The target is a DUF4913 domain-containing protein, possibly a single domain of it.

Target sequence: MDWEEKSSSEGNEDVEEQPPAELVYANVAEFVTEMLAPMYRRQLDPAGRSNTFTWCAQWWRHDEAVSRLTGLWRAWENLRLDPATGLAVWWQNYADPTMRVLFEEKGPFHGCTPREHSPKGVPLTLEPPPEGLFD

Starting minibinder sequence: SERRFLGITYAELAAKFRDPEIRAKMREVYQKTKDFLGISDEEFDAVVDRTPAIIEAAADNNELFAGFDSESERRLFNILAVLARAQ

Here is the predicted structure of the unmutated complex.
Amino acid sequence: MDWEEKSSSEGNEDVEEQPPAELVYANVAEFVTEMLAPMYRRQLDPAGRSNTFTWCAQWWRHDEAVSRLTGLWRAWENLRLDPATGLAVWWQNYADPTMRVLFEEKGPFHGCTPREHSPKGVPLTLEPPPEGLFD
Amino acid sequence: SERRFLGITYAELAAKFRDPEIRAKMREVYQKTKDFLGISDEEFDAVVDRTPAIIEAAADNNELFAGFDSESERRLFNILAVLARAQ
């Protein structure tokens, strides 16, 4: 509630819903390269060692990772607009959960190492639902 | 030569970390986030004081975040740099 009061001192004119959103990064690749990755210092051992973090240097080849990182980037662009607490929220509620998923040994980067894109994940197997079930 | 973080030059960012009015706002923001960060008041002061030199050295060695000693300090720097950029 308190941050709304502070934004209202600038926002007397910006009562409506469309703040002039100015992106710091033009795309998810700039965000990952210039902000996110440099922030993380982790032991990125090859697959098979315990107590390590799984990562792929060619992260852009993993559709799930791209989608999750795109969401993380856009949350950052929104939450930075409250410089008092927005990034604390971003770290706790967005970055930590997102990166925990990406770092999982059997997560989106399963099979990859920091030096080799060697994914072992496959698309989920599906059967078609009965006709009309979702009508 | 003209390295950037958050869309502004390193020189501009370093100058903002030296600006007394901006530093006062940094302390206010730190007070709201310090429980999350686990950083003491003494540690905050030490980080803010050495940040301009870290930024300037990074122009030479391309290692902006390596100048900070812990994940908590890197998160603090990120939060304060966003604030500084907005000023």

All structures and binding outcomes described here are computational predictions, and none has been measured.

## Candidate 1: Asn78Leu

Asn78, in the binder's helix 5, lay against the target's Met39. Changing it to leucine was predicted to be helpful, and this candidate became the incumbent, the best design so far. Leu78 kept that contact and also reached target residues Met35, Trp76, Leu87 and Trp91, while the binder's Glu63 gained a salt bridge to the target's Arg41. Such nonpolar surroundings probably suit leucine better than an amide, which gives up hydrogen bonds to water when buried.

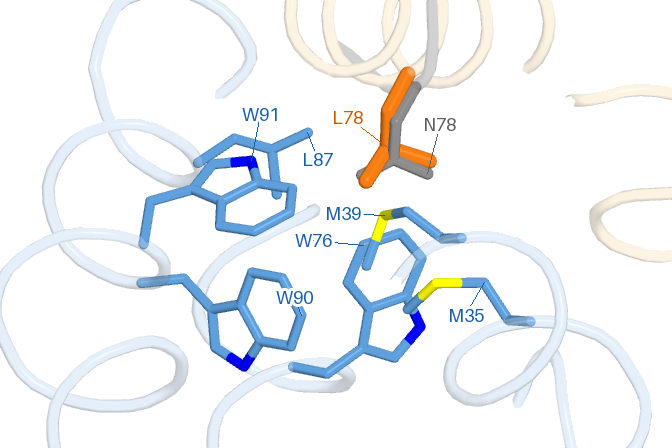
Asn78Leu, with the old side chain in gray, the new one in orange, and target residues Met35, Met39, Trp76, Leu87, Trp90 and Trp91 in blue. In every panel, a dashed line is a polar contact in that particular model; the text goes by what most predictions agree on, which may be fewer bonds.

## Candidate 2: Asn61Pro

In binder helix 4, proline replaced Asn61, which had no lasting contact with the target. Computed binding went up sharply, and the edit was carried forward alongside Leu78. Pro61 rested on the target's Glu34 and Pro38, and its binder neighbor Asn62 also met Pro38. The Glu63 salt bridge disappeared, as did the contact of binder Leu78 with target Leu87, and binder Arg75 no longer sat near the like-charged target Arg42. Proline likely supplied a compact packing surface while restricting the local backbone to a useful shape.

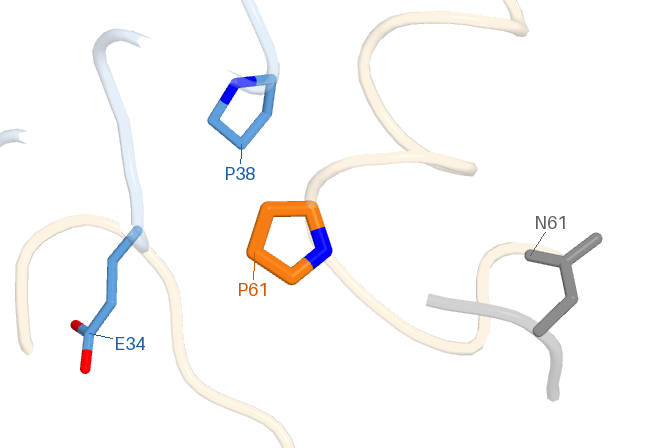
Asn61Pro beside target Glu34 and Pro38, with the old binder laid onto the new pose.

## Candidate 3: Phe5Tyr

This edit added a hydroxyl to Phe5, a binder loop residue that leaned on the target's Met35. The candidate scored below the incumbent and was set aside. Tyr5 only grazed target Tyr25, Glu34 and Met35, and the binder's Leu6, Pro61 and Asn62 lost contacts too. A hydroxyl needs room and a polar partner, which may have kept the ring from settling against the methionine.

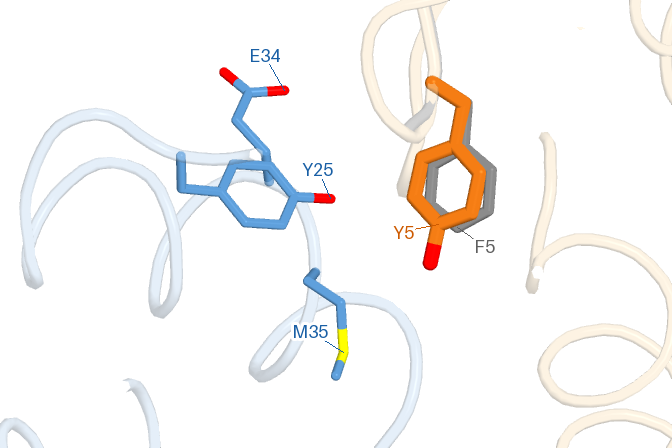
Phe5Tyr with target residues Tyr25, Glu34 and Met35.

## Candidate 4: Arg74Gln

Arg74 of binder helix 5 touched the target's Arg41, bringing positive charges close together. With glutamine in its place, predicted affinity was lower, so arginine stayed. Gln74 made only faint contact with target Met39 and Arg41. The packing of the longer side chain apparently outweighed any repulsion, a reminder that neighboring like charges are not always a defect.

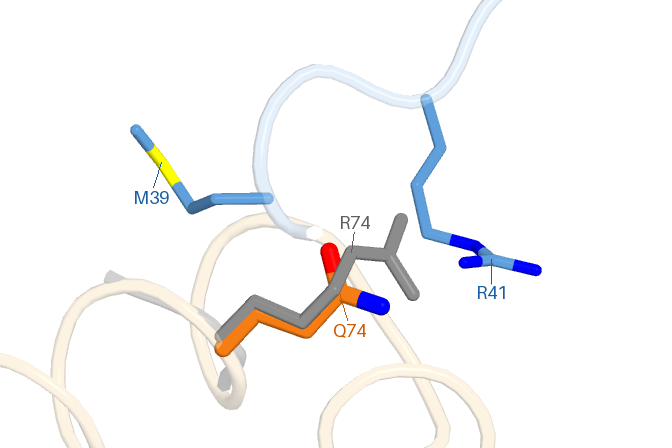
Arg74Gln near the target's Met39 and Arg41.

## Candidate 5: Arg75Met

Methionine was tried in place of the binder's Arg75, which extended from helix 5 along the target's Trp91 and formed a salt bridge with its Asp96. The edit was expected to reduce affinity and was not kept. Met75 still met Trp91, but the salt bridge was gone, and binder Pro61 lost touch with target Glu34. Methionine can mimic arginine's nonpolar stem, so the missing charge is the likely cause.

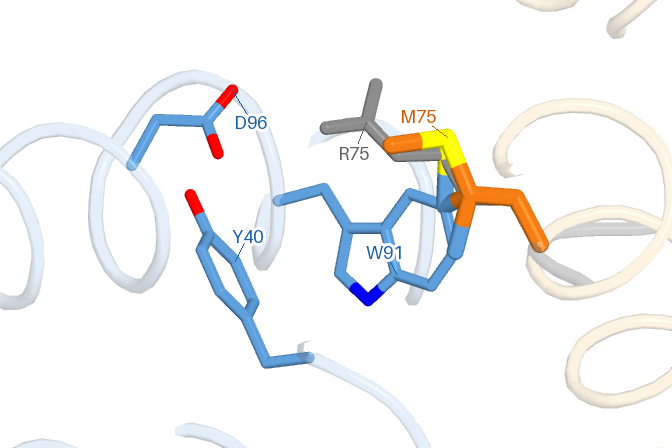
Arg75Met with target residues Tyr40, Trp91 and Asp96.

## Candidate 6: Ala66Tyr

Ala66, in binder helix 4, only brushed the target's Arg41. When it became tyrosine, computed binding went down, and the incumbent stood. Tyr66 touched Arg41 just as lightly, and nothing changed elsewhere. The larger ring gained no packing, but the contacts do not explain the decline.

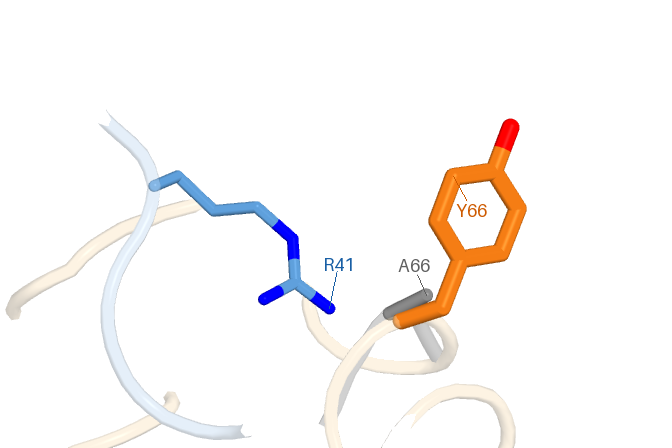
Ala66Tyr next to the target's Arg41.

## Candidate 7: Leu6Trp

The binder's loop residue Leu6, which nestled against target Val24 and Trp76, was enlarged to tryptophan. This candidate scored far below the incumbent and was dropped. Trp6 retained those partners and added packing and a hydrogen bond with target Tyr25. Binder Leu78 and Val82 also gained contacts, but binder Phe5 lost target Met35, binder Arg85 lost target Val24, and binder Arg75 came near target Arg42 again. The bulky ring may have shifted the surrounding interface at a cost greater than its local gains.

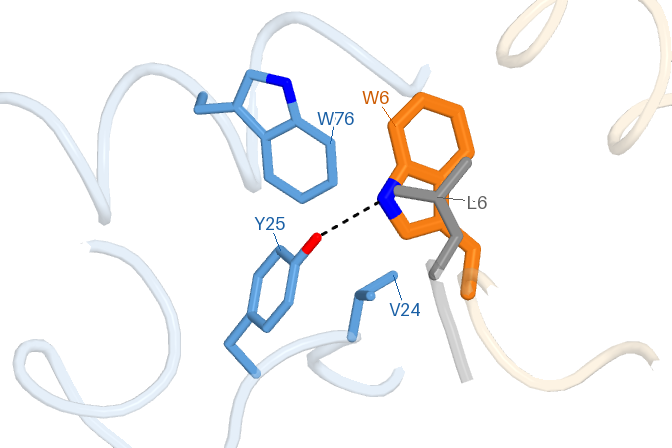
Leu6Trp among target residues Val24, Tyr25 and Trp76.

## Candidate 8: Pro61Ser

Serine replaced Pro61, the binder helix 4 residue resting on target Glu34 and Pro38. Predicted affinity was much lower, and proline was retained. Ser61 had no persistent partner, binder Asn62 lost target Pro38, and binder Leu6 lost target Val24. Since neither asparagine nor serine engaged the target here, proline's ring and rigidity seem to be what mattered.

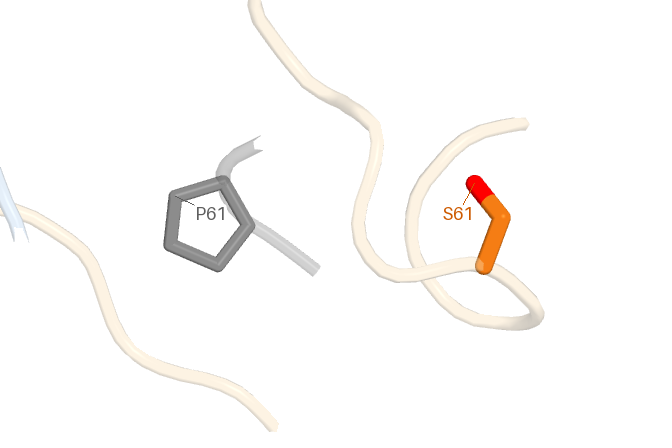
Pro61Ser, with the old binder laid onto the new pose and no target residue near enough to draw.

## Candidate 9: Phe36Val

From binder helix 2, Phe36 spanned the target's Ala88, Trp91 and Gln92. Shrinking it to valine was predicted to be harmful, and the edit was discarded. Val36 managed only a glancing contact with Gln92. Valine is also hydrophobic, but it was probably too short to cover this surface.

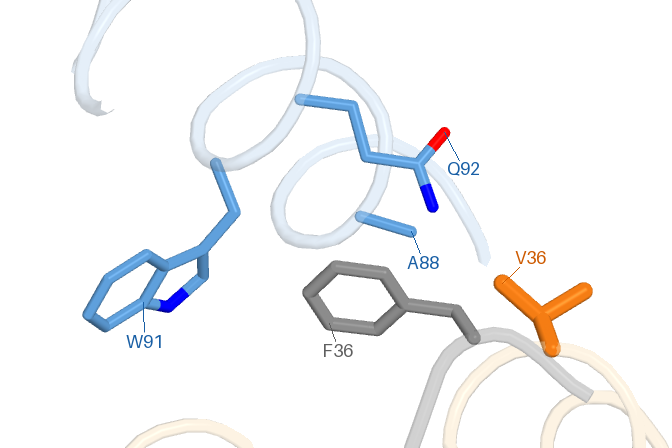
Phe36Val facing target Ala88, Trp91 and Gln92.

## Candidate 10: Arg75Phe

The binder's Arg75, partner of target Trp91 and Asp96, was changed this time to phenylalanine. Computed binding went down steeply, leaving the incumbent in place. The candidate could not be placed reliably on the target, so its contacts cannot be interpreted. Like methionine, phenylalanine cannot form the salt bridge, and its rigid ring may also be harder to accommodate.

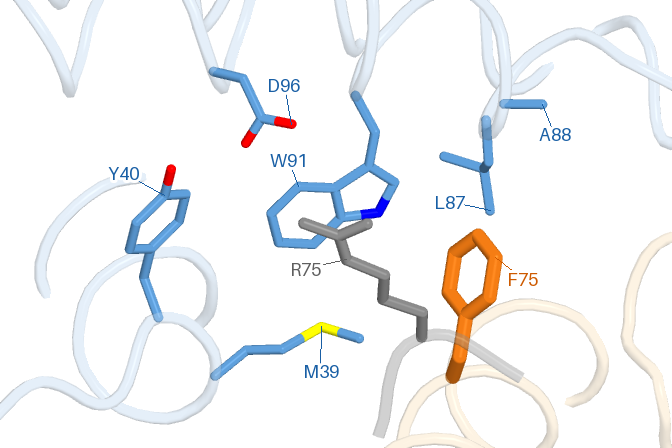
Arg75Phe with target residues Met39, Tyr40, Leu87, Ala88, Trp91 and Asp96.

## Candidate 11: Val82Trp

Val82 sat in binder helix 5 against the target's Arg80 and Leu87. Tryptophan here was expected to reduce affinity greatly and was not adopted. Trp82 additionally reached target Val24, Trp76 and Pro83 and hydrogen-bonded to the backbone of Arg80, but the binder's Leu6 and Arg85 both lost their hold on Val24. The large ring probably made its contacts by crowding out its neighbors.

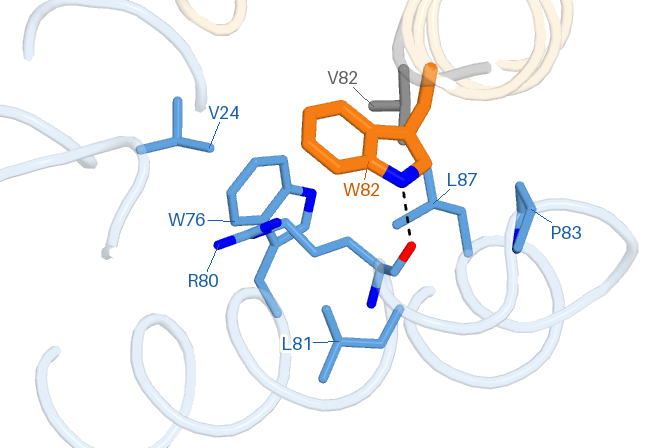
Val82Trp amid target Val24, Trp76, Arg80, Leu81, Pro83 and Leu87.

## Candidate 12: Ala86Gln

Near the end of binder helix 5, Ala86 had no consistent contact with the target and was edited to glutamine. Predicted affinity was higher, and Gln86 joined Pro61 and Leu78 in a new incumbent. It hydrogen-bonded to the backbone of target Arg80 and Leu81 and lay against target Pro83, which binder Val82 now touched as well. Glutamine seems to have had the length and the polar tip to reach backbone groups that alanine could not.

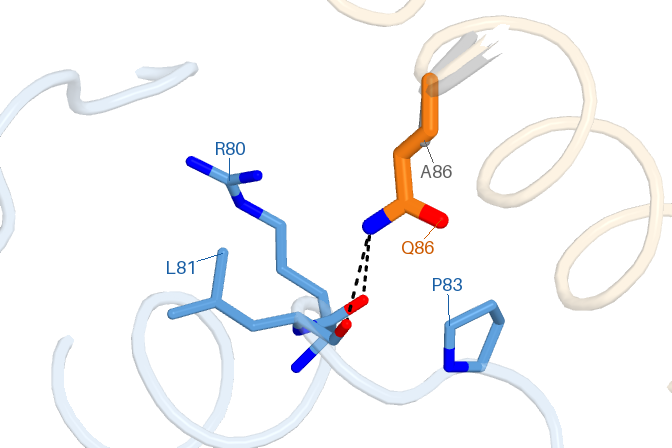
Ala86Gln with the target's Arg80, Leu81 and Pro83.

## Candidate 13: Gln86Trp

Tryptophan then replaced the binder's Gln86, which bonded to the backbone of target Arg80 and Leu81 and touched Pro83. The result scored below the incumbent, so glutamine remained. Trp86 lay against target Val24 and Arg80 without those hydrogen bonds. The binder's Leu6 and Arg85 again lost Val24, and its Lys32 lost target Ala84. Bulk was likely a poor trade for well-placed polar bonds.

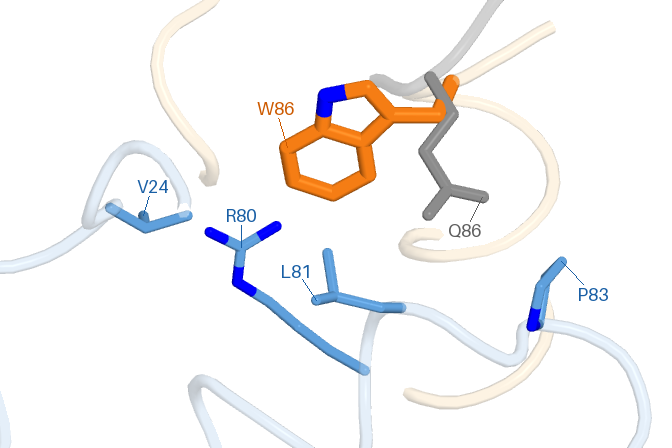
Gln86Trp near target residues Val24, Arg80, Leu81 and Pro83.

## Candidate 14: Phe65Glu

Phe65, in binder helix 4, covered the target's Pro38 and Met39. The edit to glutamate was predicted to be very harmful and was rejected. Glu65 touched the same residues, although binder Phe5 lost target Met35. Keeping the same neighbors does not preserve the chemistry: a carboxylate against nonpolar side chains probably sheds water with little in return.

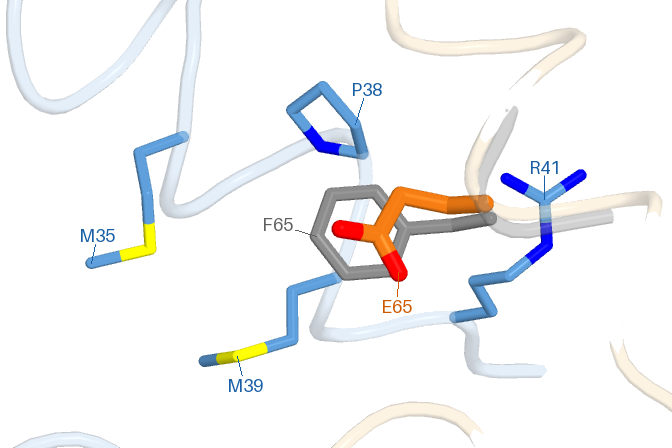
Phe65Glu with target Met35, Pro38, Met39 and Arg41.

## Candidate 15: Val82Trp

Val82Trp was now tried on the incumbent carrying Gln86, in which the binder's Val82 contacted target Trp76, Arg80, Pro83 and Leu87. Predicted affinity was again far lower, and valine stayed. Trp82 gained target Val24 and a hydrogen bond to the Arg80 backbone but lost Pro83. Among other shifts, binder Leu6 once more parted from Val24. The similar result in both backgrounds supports the idea that space here is limited.

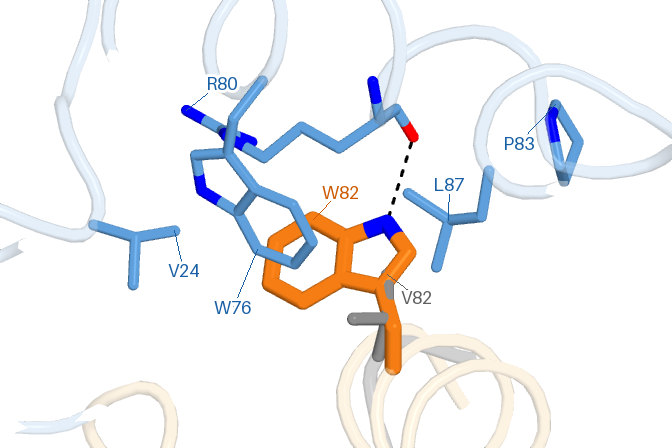
Val82Trp with target residues Val24, Trp76, Arg80, Pro83 and Leu87.

## Candidate 16: Val82Arg

The same binder valine, set among target Trp76, Arg80, Pro83 and Leu87, was changed to arginine. This candidate scored far below the incumbent and was not carried forward. No dependable binding arrangement emerged, so any explanation is tentative. Arginine, like tryptophan, is much larger than valine, and it would also bring a positive charge into a mostly nonpolar site beside the target's Arg80.

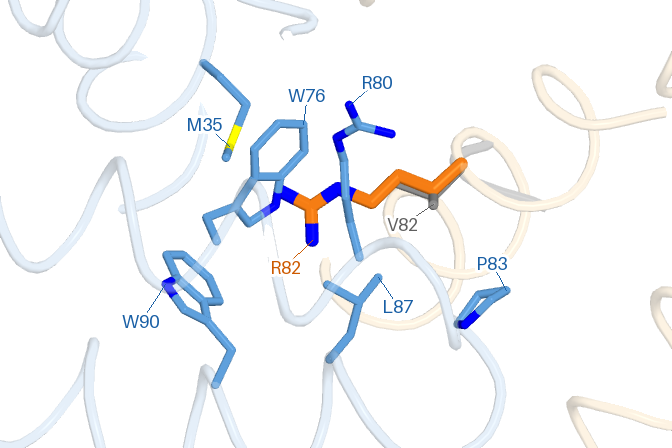
Val82Arg laid onto the earlier design's pose, with target Met35, Trp76, Arg80, Pro83, Leu87 and Trp90.

## Candidate 17: Gly7Phe

Phenylalanine replaced Gly7, a binder loop residue that skimmed the target's Val24. Computed binding went down, and glycine was kept. Phe7 made fuller contact with Val24, but binder Thr33 lost target Ala84, and binder Gln86 lost its hydrogen bond to target Leu81. Glycine may permit a loop shape that seats the rest of the binder more comfortably.

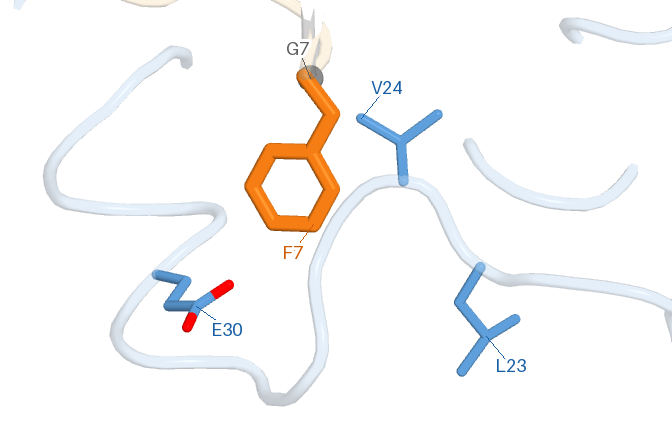
Gly7Phe beside target residues Leu23, Val24 and Glu30.

## The resulting design

The best design overall was candidate 12, which combined Asn61Pro, Asn78Leu and Ala86Gln. It scored far above the starting binder, and its interface was predicted with confidence.

Final sequence: SERRFLGITYAELAAKFRDPEIRAKMREVYQKTKDFLGISDEEFDAVVDRTPAIIEAAADPNELFAGFDSESERRLFLILAVLARQQ

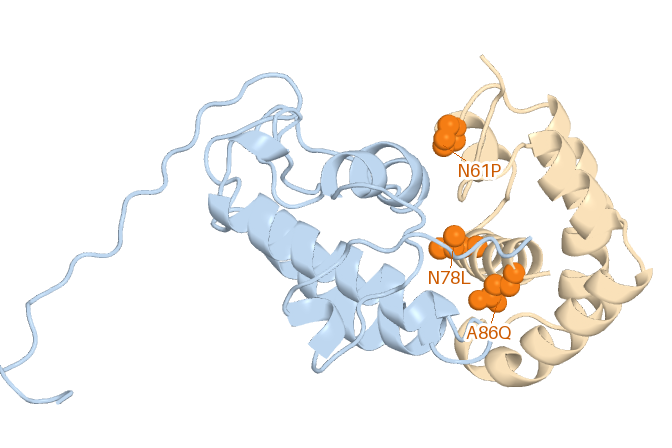
The whole final complex, with the target in pale blue, the binder in pale orange, and side chains that differ from the start as orange spheres.

## What the target wants from a binder

The predictions favored well-fitted nonpolar side chains on the target's hydrophobic surface. These were the binder's Leu78 against target Met35 and Trp91, Phe65 over target Pro38 and Met39, Phe36 across target Ala88, Trp91 and Gln92, and a rigid Pro61 on target Glu34 and Pro38. The binder's Phe5, on target Met35, and its Leu6 and Val82, on target Trp76, were preferred to every larger replacement tried.

Polar side chains were favored where they had particular partners: binder Arg75 with the charge of target Asp96, and binder Gln86 with the backbone of target Arg80 and Leu81. The binder's Arg74 was preferred to glutamine despite lying beside target Arg41.

The predictions argued against charge at binder positions 65 and 82, a short side chain at 36, asparagine or serine at 61, and loss of the salt bridge at 75. They also disfavored large aromatic rings at 6, 7, 66, 82 and 86. Around the target's Val24 especially, new contacts came at the expense of existing ones, so the favored side chains were those that filled their own space and left their neighbors' contacts intact.